Designing a minibinder against a bacterial PIN domain

The target is a PIN domain-containing protein from bacteria; PIN domains are best known as nucleases that cut RNA. The binder is a minibinder of 69 residues, built mainly from helices.

Target sequence: MTKIYLDTCCLNRPFDDQTQERVRLESEAVLAVLSRIERSEWSWAGSDVLTDEIEQTLDTQKLSRAKLLSGFIQENVEIGAREERRAKELQAAGFQLFDALHIACAESAKADVFLSTDDRLLKLAKRLSKRLRIRVENRLVWVEEMI

The site lies on the target's helices, along two stretches: S27 to S40, and T60 to F72. It mixes greasy side chains (L31, L34, L68, L69, F72) with charged ones (E38, R65, K67) and small polar ones (S35, S64). Everything said here about structure and binding was computed by a model, not measured, so the effects are plausible but untested.

Starting binder, the first template: MKSEELKDLLEFARALVDYFKNNGSKNSPSRKKFLYKLLEYLEKFEEEFGEDDEELEELMEFIRELAEE

Predicted structure:
Amino acid sequence: MTKIYLDTCCLNRPFDDQTQERVRLESEAVLAVLSRIERSEWSWAGSDVLTDEIEQTLDTQKLSRAKLLSGFIQENVEIGAREERRAKELQAAGFQLFDALHIACAESAKADVFLSTDDRLLKLAKRLSKRLRIRVENRLVWVEEMI
Amino acid sequence: MKSEELKDLLEFARALVDYFKNNGSKNSPSRKKFLYKLLEYLEKFEEEFGEDDEELEELMEFIRELAEE
């Protein structure tokens, strides 16, 4: 069973791209992931980093949705000395702080893939793939390959 | 009068329910687990905001029925 870790940006979908059903656009992105988890094809790992970023969300509608979705996370990585040390290594390689923390937690969970929609992160992770212990992939590309 | 937060939550929760109704595996333990987690969140939301909203209560009952199929 594939274990995934989702970046916070995957939970926060813009509403502005579709005039008819803004809720449905975010739902389609999340529903593809939840469908795989419901069918026991994927498991979902999260972390204290993800929880903290969700709780700091200023937009109350995005906060409520992210909290609801995070309730479906099946395991949680607590940040400890190992994760902090690893995040510092990743920062030294060029990752931003929260990206480095997310990757470190995903590695500690032994996730098969870290999924993101952040193009800057995805480009850096591809360039530095030999320094990572997990795959970092675009969420849409991953879903298309695994369906 | 419903708050905008409640309206948005109801729209989002209905989209999730519709998806599981039409695309989920009926009677799977994973589907039941997800539906009960959704119900738990909505119950906590209702308690925290103290609103006695008929639409929210109807949705929670529908989720409960769907989870038992």
């Amino acid at each position: 069973m594939t274990k995934i870790y989702l970046d916070t940006c995957c939970l926060n979908r813009p509403f502005d791209d579709q005039t008819q059903e803004r809720v449905r656009l975010e739902s389609e992105a999340v529903l593809a992931v939840l469908s795989r988890i419901e069918r026991s094809e994927w498991s979902w790992a999260g972390s204290d980093v993800l929880t903290d970023e969700i709780e700091q969300t200023l937009d109350t509608q995005k906060l409520s949705r992210a909290k609801l979705l995070s309730g479906f996370i099946q395991e949680n990585v607590e940040i400890g000395a190992r994760e902090e040390r690893r995040a510092k290594e990743l920062q030294a390689a060029g990752f931003q702080l929260f990206d480095a923390l997310h990757i470190a937690c995903a590695e500690s969970a032994k996730a098969d893939v870290f999924l993101s929609t952040d193009d800057r992160l995805l480009k850096l992770a591809k360039r530095l793939s030999k320094r990572l212990r997990i795959r970092v992939e675009n969420r849409l590309v991953w879903v298309e390959e695994m369906i | 009068m419903k708050s905008e937060e409640l309206k948005d939550l109801l729209e989002f929760a209905r989209a999730l329910v519709d998806y599981f109704k039409n695309n989920g595996s009926k009677n799977s333990p994973s589907r039941k687990k997800f539906l009960y987690k959704l119900l738990e969140y909505l119950e906590k939301f209702e308690e925290e905001f103290g609103e006695d909203d008929e639409e929210l209560e109807e949705l929670m009952e529908f989720i409960r029925e769907l989870a038992e199929e």

The model could not place this starting binder on the target with any confidence, so its contacts were unknown.

Trial 1 made two swaps, F20Y near the end of the binder's helix 1 and R31Y at the start of helix 2. What the old residues touched was unclear. F20Y/R31Y was evaluated for its effect on binding to the target, and the predicted call was unfavorable. The template stayed as it was. The new pose was no clearer, so contacts cannot explain the result.

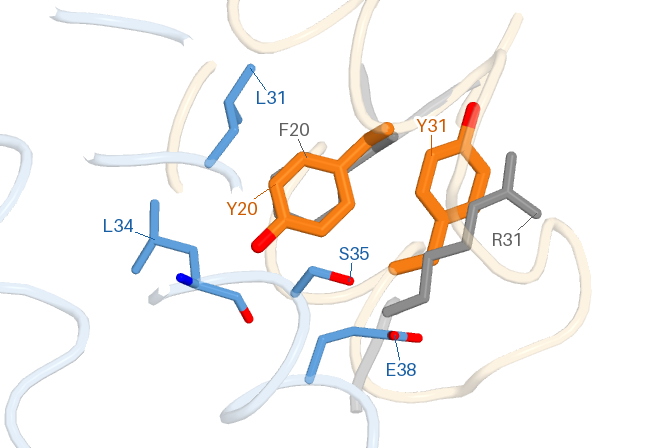
Close-up of F20Y/R31Y, with the old side chains in gray, the new ones in orange and the target's L31, L34, S35 and E38 in blue. Dashes in these pictures mark polar contacts in a single prediction; the text goes by what most predictions agree on, which may be fewer bonds.

Trial 2 swapped two greasy residues of helix 1, L16K and F20A, again from an uncertain pose. Predicted binding with L16K/F20A went down, and the template was kept. The new pose was also uncertain. One plausible reason is that the pair gave up greasy surface, lysine by adding charge and alanine by removing the ring.

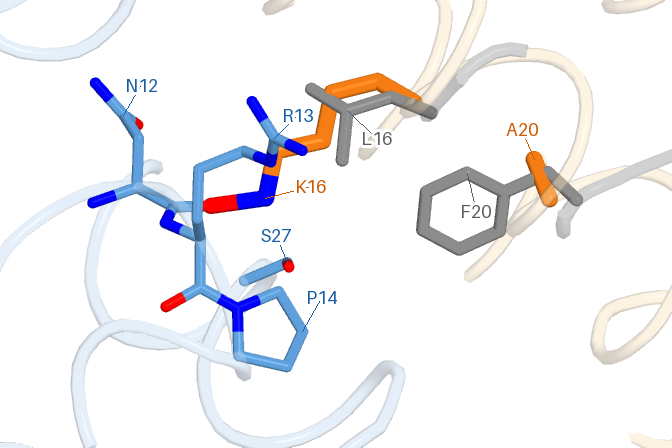
Close-up of L16K/F20A, the old binder laid onto the new pose, with the target's N12, R13, P14 and S27.

Trial 3 combined L16I in helix 1 with Y41F in helix 2, whose old contacts were still unknown. L16I/Y41F on the target: probable improvement, by the model's estimate, and the pair became the new template. A confident pose now appeared. I16 packed against the target's L34, and F41 against its K67 and L68. Losing tyrosine's hydroxyl may suit the greasy contact with L68, though the two swaps were not separated.

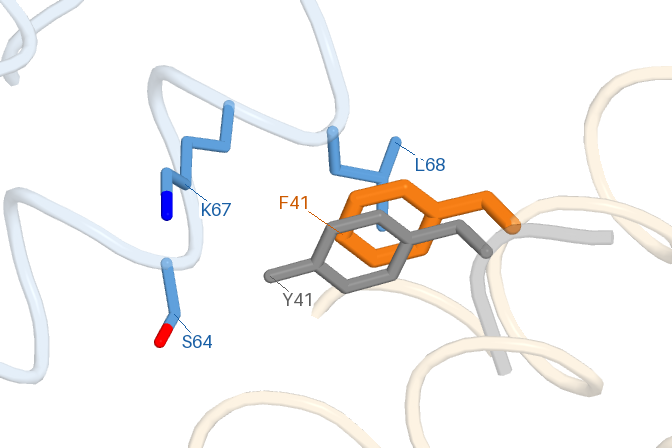
Close-up of Y41F, with the target's S64, K67 and L68.

Trial 4 paired A15E in helix 1 with F34M in helix 2. A15 had only grazed the target's L31, while F34 packed on L34, E38 and F72. Log: mut=A15E/F34M vs ref=the template -> predicted much better, and both swaps were carried forward. E15 still only grazed L31. M34 kept the old contacts and added I37, perhaps because its flexible, greasy chain fits among these side chains. Elsewhere, S25 gained a backbone H-bond to E38 and S30 an H-bond to S40, while L9 lost its packing on L68 and R31 its backbone H-bond to E38.

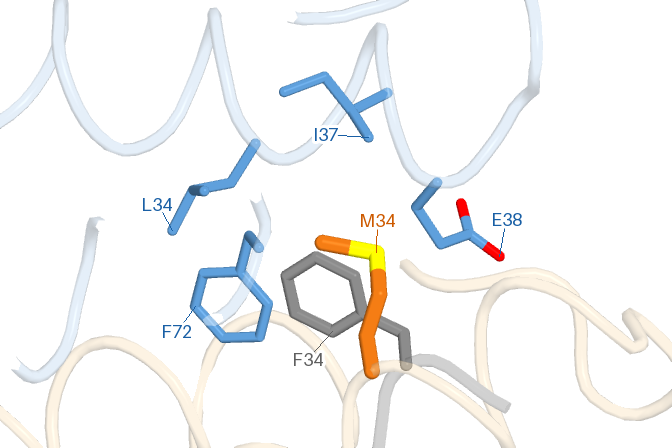
Close-up of F34M, with the target's L34, I37, E38 and F72.

Trial 5 changed E5D and L9Q, both on helix 1. E5 packed on the target's T60 and H-bonded to S64; L9 packed on S64. The E5D/L9Q mutant was predicted to bind the target far less avidly than the template, which was kept. D5 H-bonded to T60 instead, Q9 still packed on S64, and the binder's D8 lost its salt bridge with R65. That lost charge pairing may be part of the cause, but neither swap can be blamed alone.

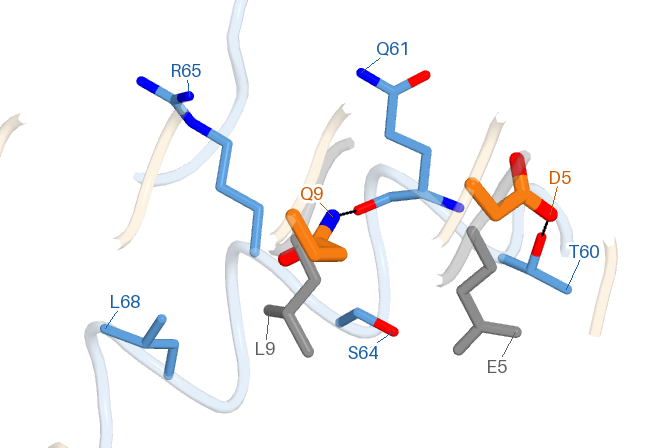
Close-up of E5D/L9Q, with the target's T60, Q61, S64, R65 and L68.

Trial 6 tried E5G with F45Y. E5 had the contacts just described, and F45, in helix 2, only brushed S64. E5G/F45Y was evaluated for its effect on binding to the target, and the predicted call was neutral; the template did not change. G5 touched nothing steadily, and Y45 brushed S64 as before. E5's contacts may therefore count for little, unless F45Y made up for their loss.

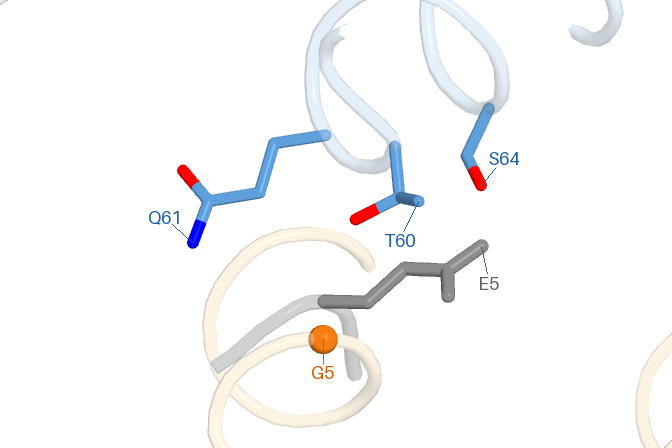
Close-up of E5G, with the target's T60, Q61 and S64.

Trial 7 made D8T and I16L in helix 1. D8 packed on the target's Q61 and formed a salt bridge with R65, and I16 packed on L34. Predicted binding with D8T/I16L went down sharply, so the template stood. T8 kept to Q61, packing and H-bonding, but has no charge to pair with R65, a likely part of the loss. L16 made only loose contact with L31, L34, L68 and F72. L9's packing on S64 also went, and S30 exchanged its H-bond to S40 for others to the backbone of I37 and E38.

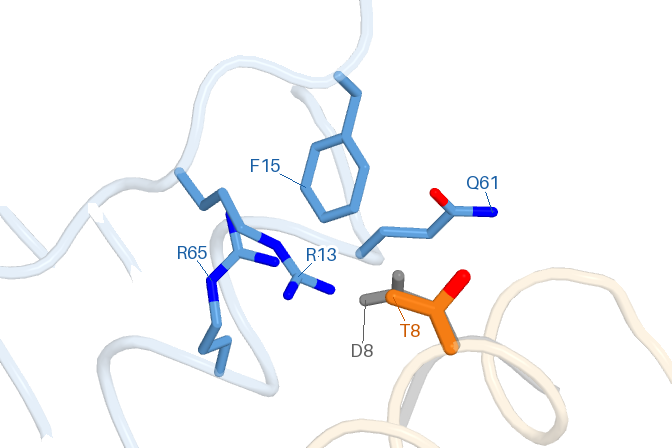
Close-up of D8T, with the target's R13, F15, Q61 and R65.

Trial 8 joined F12V in helix 1 to S30H at the start of helix 2. F12 packed on the target's R65, L68 and L69; S30 packed on E38 and H-bonded to S40. F12V/S30H on the target: probable impairment, and a large one in the model's view. The template was kept. V12 reached only R65, as expected of a smaller side chain, while H30 kept its H-bond to S40 and packed there too. D8's salt bridge with R65 and L9's packing on S64 were also lost.

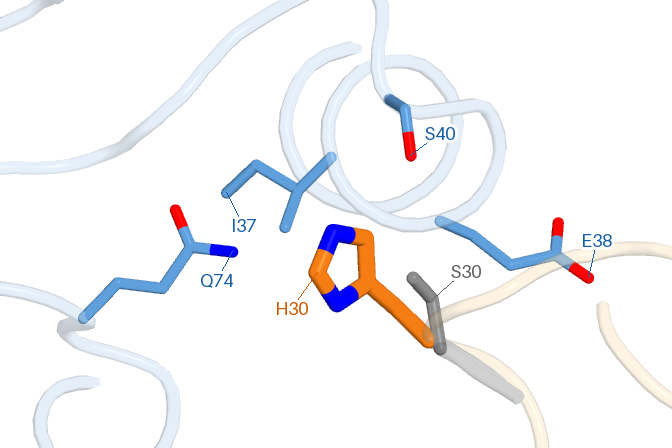
Close-up of S30H, with the target's I37, E38, S40 and Q74.

Trial 9 tested L9I with F12W. L9 packed on S64, and F12 on R65, L68 and L69. Log: mut=L9I/F12W vs ref=the template -> predicted much worse, with nothing carried forward. I9 still packed on S64. W12 shifted toward S27 and V30, kept R65 and L69, and lost L68. Tryptophan may simply be too bulky here, though the pair does not prove it.

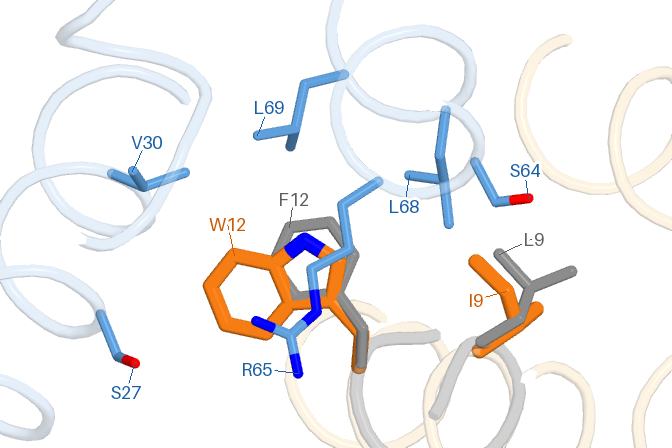
Close-up of L9I/F12W, with the target's S27, V30, S64, R65, L68 and L69.

Trial 10 swapped L9V and E11M. L9 packed on S64, and E11, also in helix 1, formed a salt bridge with the target's R13. The L9V/E11M mutant was predicted to bind the target less avidly than the template, which remained in place. V9 only skimmed S64, and M11 only skimmed R65. Methionine cannot replace the charge pairing with R13, which may explain some of the drop.

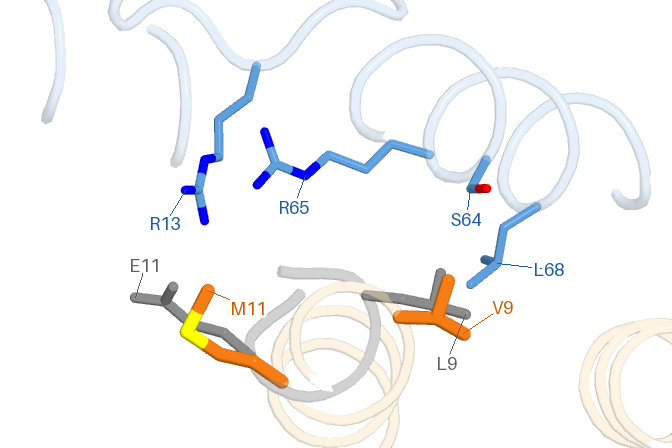
Close-up of L9V/E11M, with the target's R13, S64, R65 and L68.

Trial 11 brought L9I back, now with Y19H toward the end of helix 1. L9 packed on S64, while Y19 packed on and H-bonded to S35. L9I/Y19H was evaluated for its effect on binding to the target, and the predicted call was favorable. Both swaps entered the template. I9 now packed on S64, R65 and L68. H19 kept its H-bond to S35, added one to the backbone of L31, and packed on L31, as did E15. The added greasy contact at I9 may have helped, but the gain belongs to the pair.

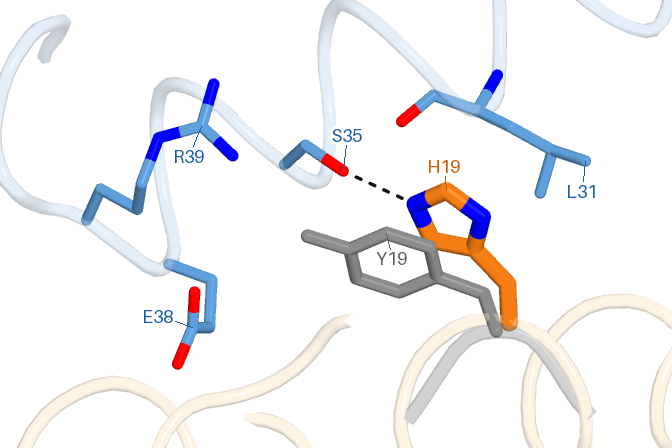
Close-up of Y19H, with the target's L31, S35, E38 and R39.

Trial 12 paired F20Y with S28Y, the latter in the loop between helices 1 and 2. F20 packed on the target's E38, and S28 only grazed it. Predicted binding with F20Y/S28Y went down, and the template was unchanged. Y20 still packed on E38, and Y28 packed on E38 and R39. However, H19 lost its H-bond to L31's backbone and E15 its packing on L31. Those losses may outweigh the new loop contacts.

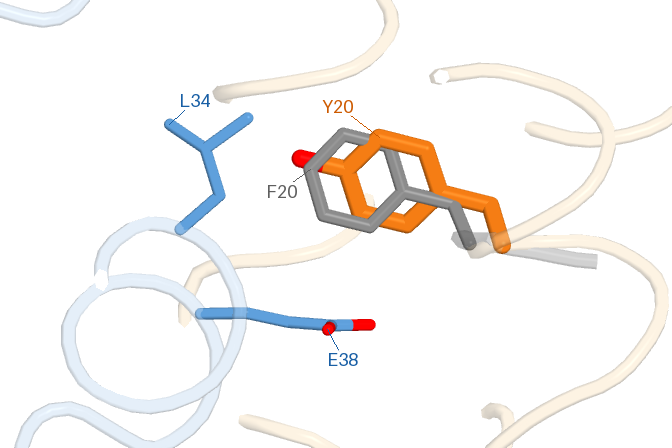
Close-up of F20Y, with the target's L34 and E38.

Trial 13 changed N22E at the end of helix 1 and E46R in helix 2, neither of which had a steady contact with the target. N22E/E46R on the target: probable wash, according to the model, so the template was kept. The new residues made no steady contact either, which fits the lack of effect despite the changes in charge.

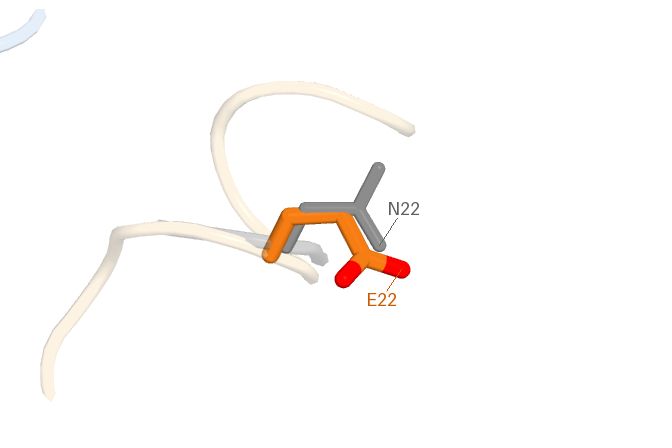
Close-up of N22E, with no target residue close enough to be drawn.

Trial 14 made F12Y and F49Y. F12 packed on R65, L68 and L69; F49, in helix 2, had no steady target contact. Log: mut=F12Y/F49Y vs ref=the template -> predicted equivalent, and the template stayed. Y12 held R65 and L69 but lost L68, and Y49 still touched nothing steadily. Tyrosine keeps the aromatic ring, which may be why position 12 tolerated it.

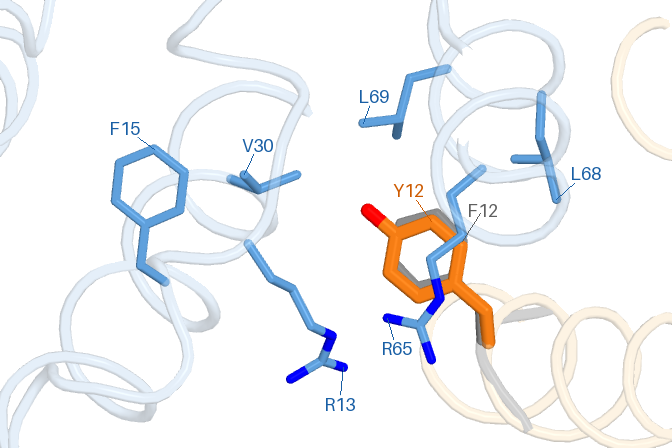
Close-up of F12Y, with the target's R13, F15, V30, R65, L68 and L69.

Trial 15 repeated F49Y, this time with I63V in helix 3. Neither old residue had a steady target contact. The F49Y/I63V mutant was predicted to bind the target just as the template does, and the template was kept. Neither new residue reached the target steadily. S28 gained an H-bond to the backbone of E38, with no visible benefit.

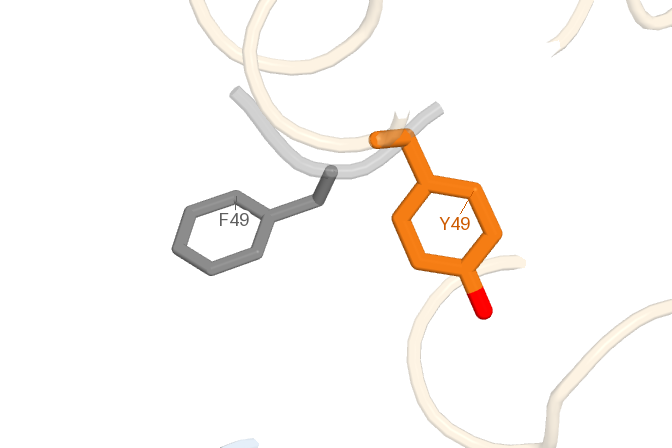
Close-up of F49Y, with no target residue close enough to be drawn.

Trial 16 set F12Y beside K44Y in helix 2. F12 had its usual packing on R65, L68 and L69, and K44 had no steady contact. F12Y/K44Y was evaluated for its effect on binding to the target, and the predicted call was neutral, leaving the template as it was. Y12 again lost L68, while Y44 packed on and H-bonded to the target's K67. The new contact may have offset small losses, or mattered little.

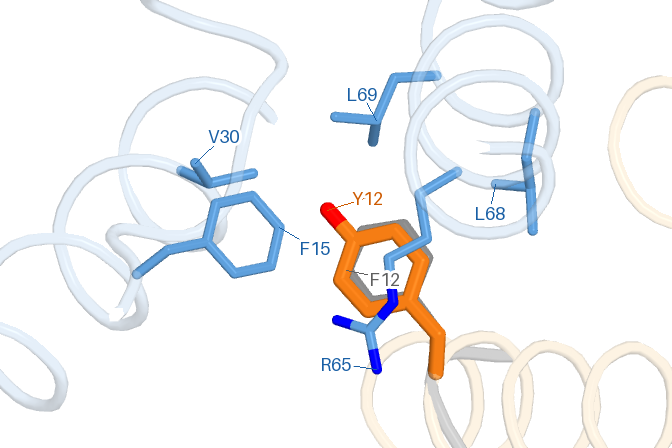
Close-up of F12Y, with the target's F15, V30, R65, L68 and L69.

Trial 17 combined A13L in helix 1 with R31H in helix 2. A13 only grazed L68, and R31 packed on E38. Predicted binding with A13L/R31H went down by a large margin, and the template was kept. L13 now packed on L68, and H31 packed on and H-bonded to E38, so the local contacts do not explain the loss. One possibility is that histidine, usually uncharged, suits the acidic E38 less well than arginine does.

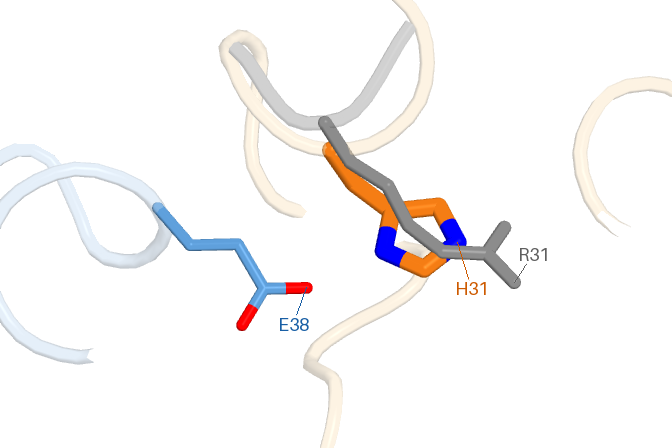
Close-up of R31H, with the target's E38.

The best design overall was therefore the template set in trial 11, which carries L9I, A15E, L16I, Y19H, F34M and Y41F. It was predicted to be far better than the starting binder, with a confident interface.

Best design: MKSEELKDILEFAREIVDHFKNNGSKNSPSRKKMLYKLLEFLEKFEEEFGEDDEELEELMEFIRELAEE

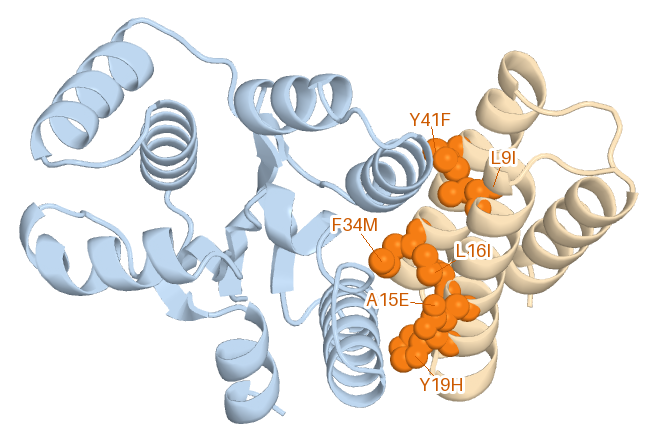
The whole final complex, with the target in pale blue, the binder in pale orange and the side chains that differ from the start as orange spheres.

What this target wants, as far as the predictions go, is a two-helix face that is greasy in the middle and carries charge where the target offers a partner. On helix 1, they favor isoleucine at 9 and 16, against S64, R65 and L68 and against L34 respectively. Position 12 wants an aromatic ring of moderate size: phenylalanine and tyrosine served about equally, while valine and tryptophan each appeared in a pair that fell sharply. Aspartate at 8 is worth keeping to face R65, and glutamate at 11 to face R13, though each was changed only alongside another residue. Histidine at 19 suits L31 and S35. Phenylalanine at 20 is the safer choice, since every pair that altered it did worse.

On helix 2, methionine at 34 and phenylalanine at 41 provide greasy contact with L34, I37 and F72 and with L68, and L38 adds to it against L68 and F72. Arginine at 31 is best kept near E38, since both pairs that replaced it were predicted to be worse. The things to avoid are polar or shortened side chains at 9, lysine at 16, and the loss of charge at 8, with the caution that none of these was tested alone. Positions 22, 46, 49 and 63 lie away from the target and, in the swaps tried, had little predicted effect on binding.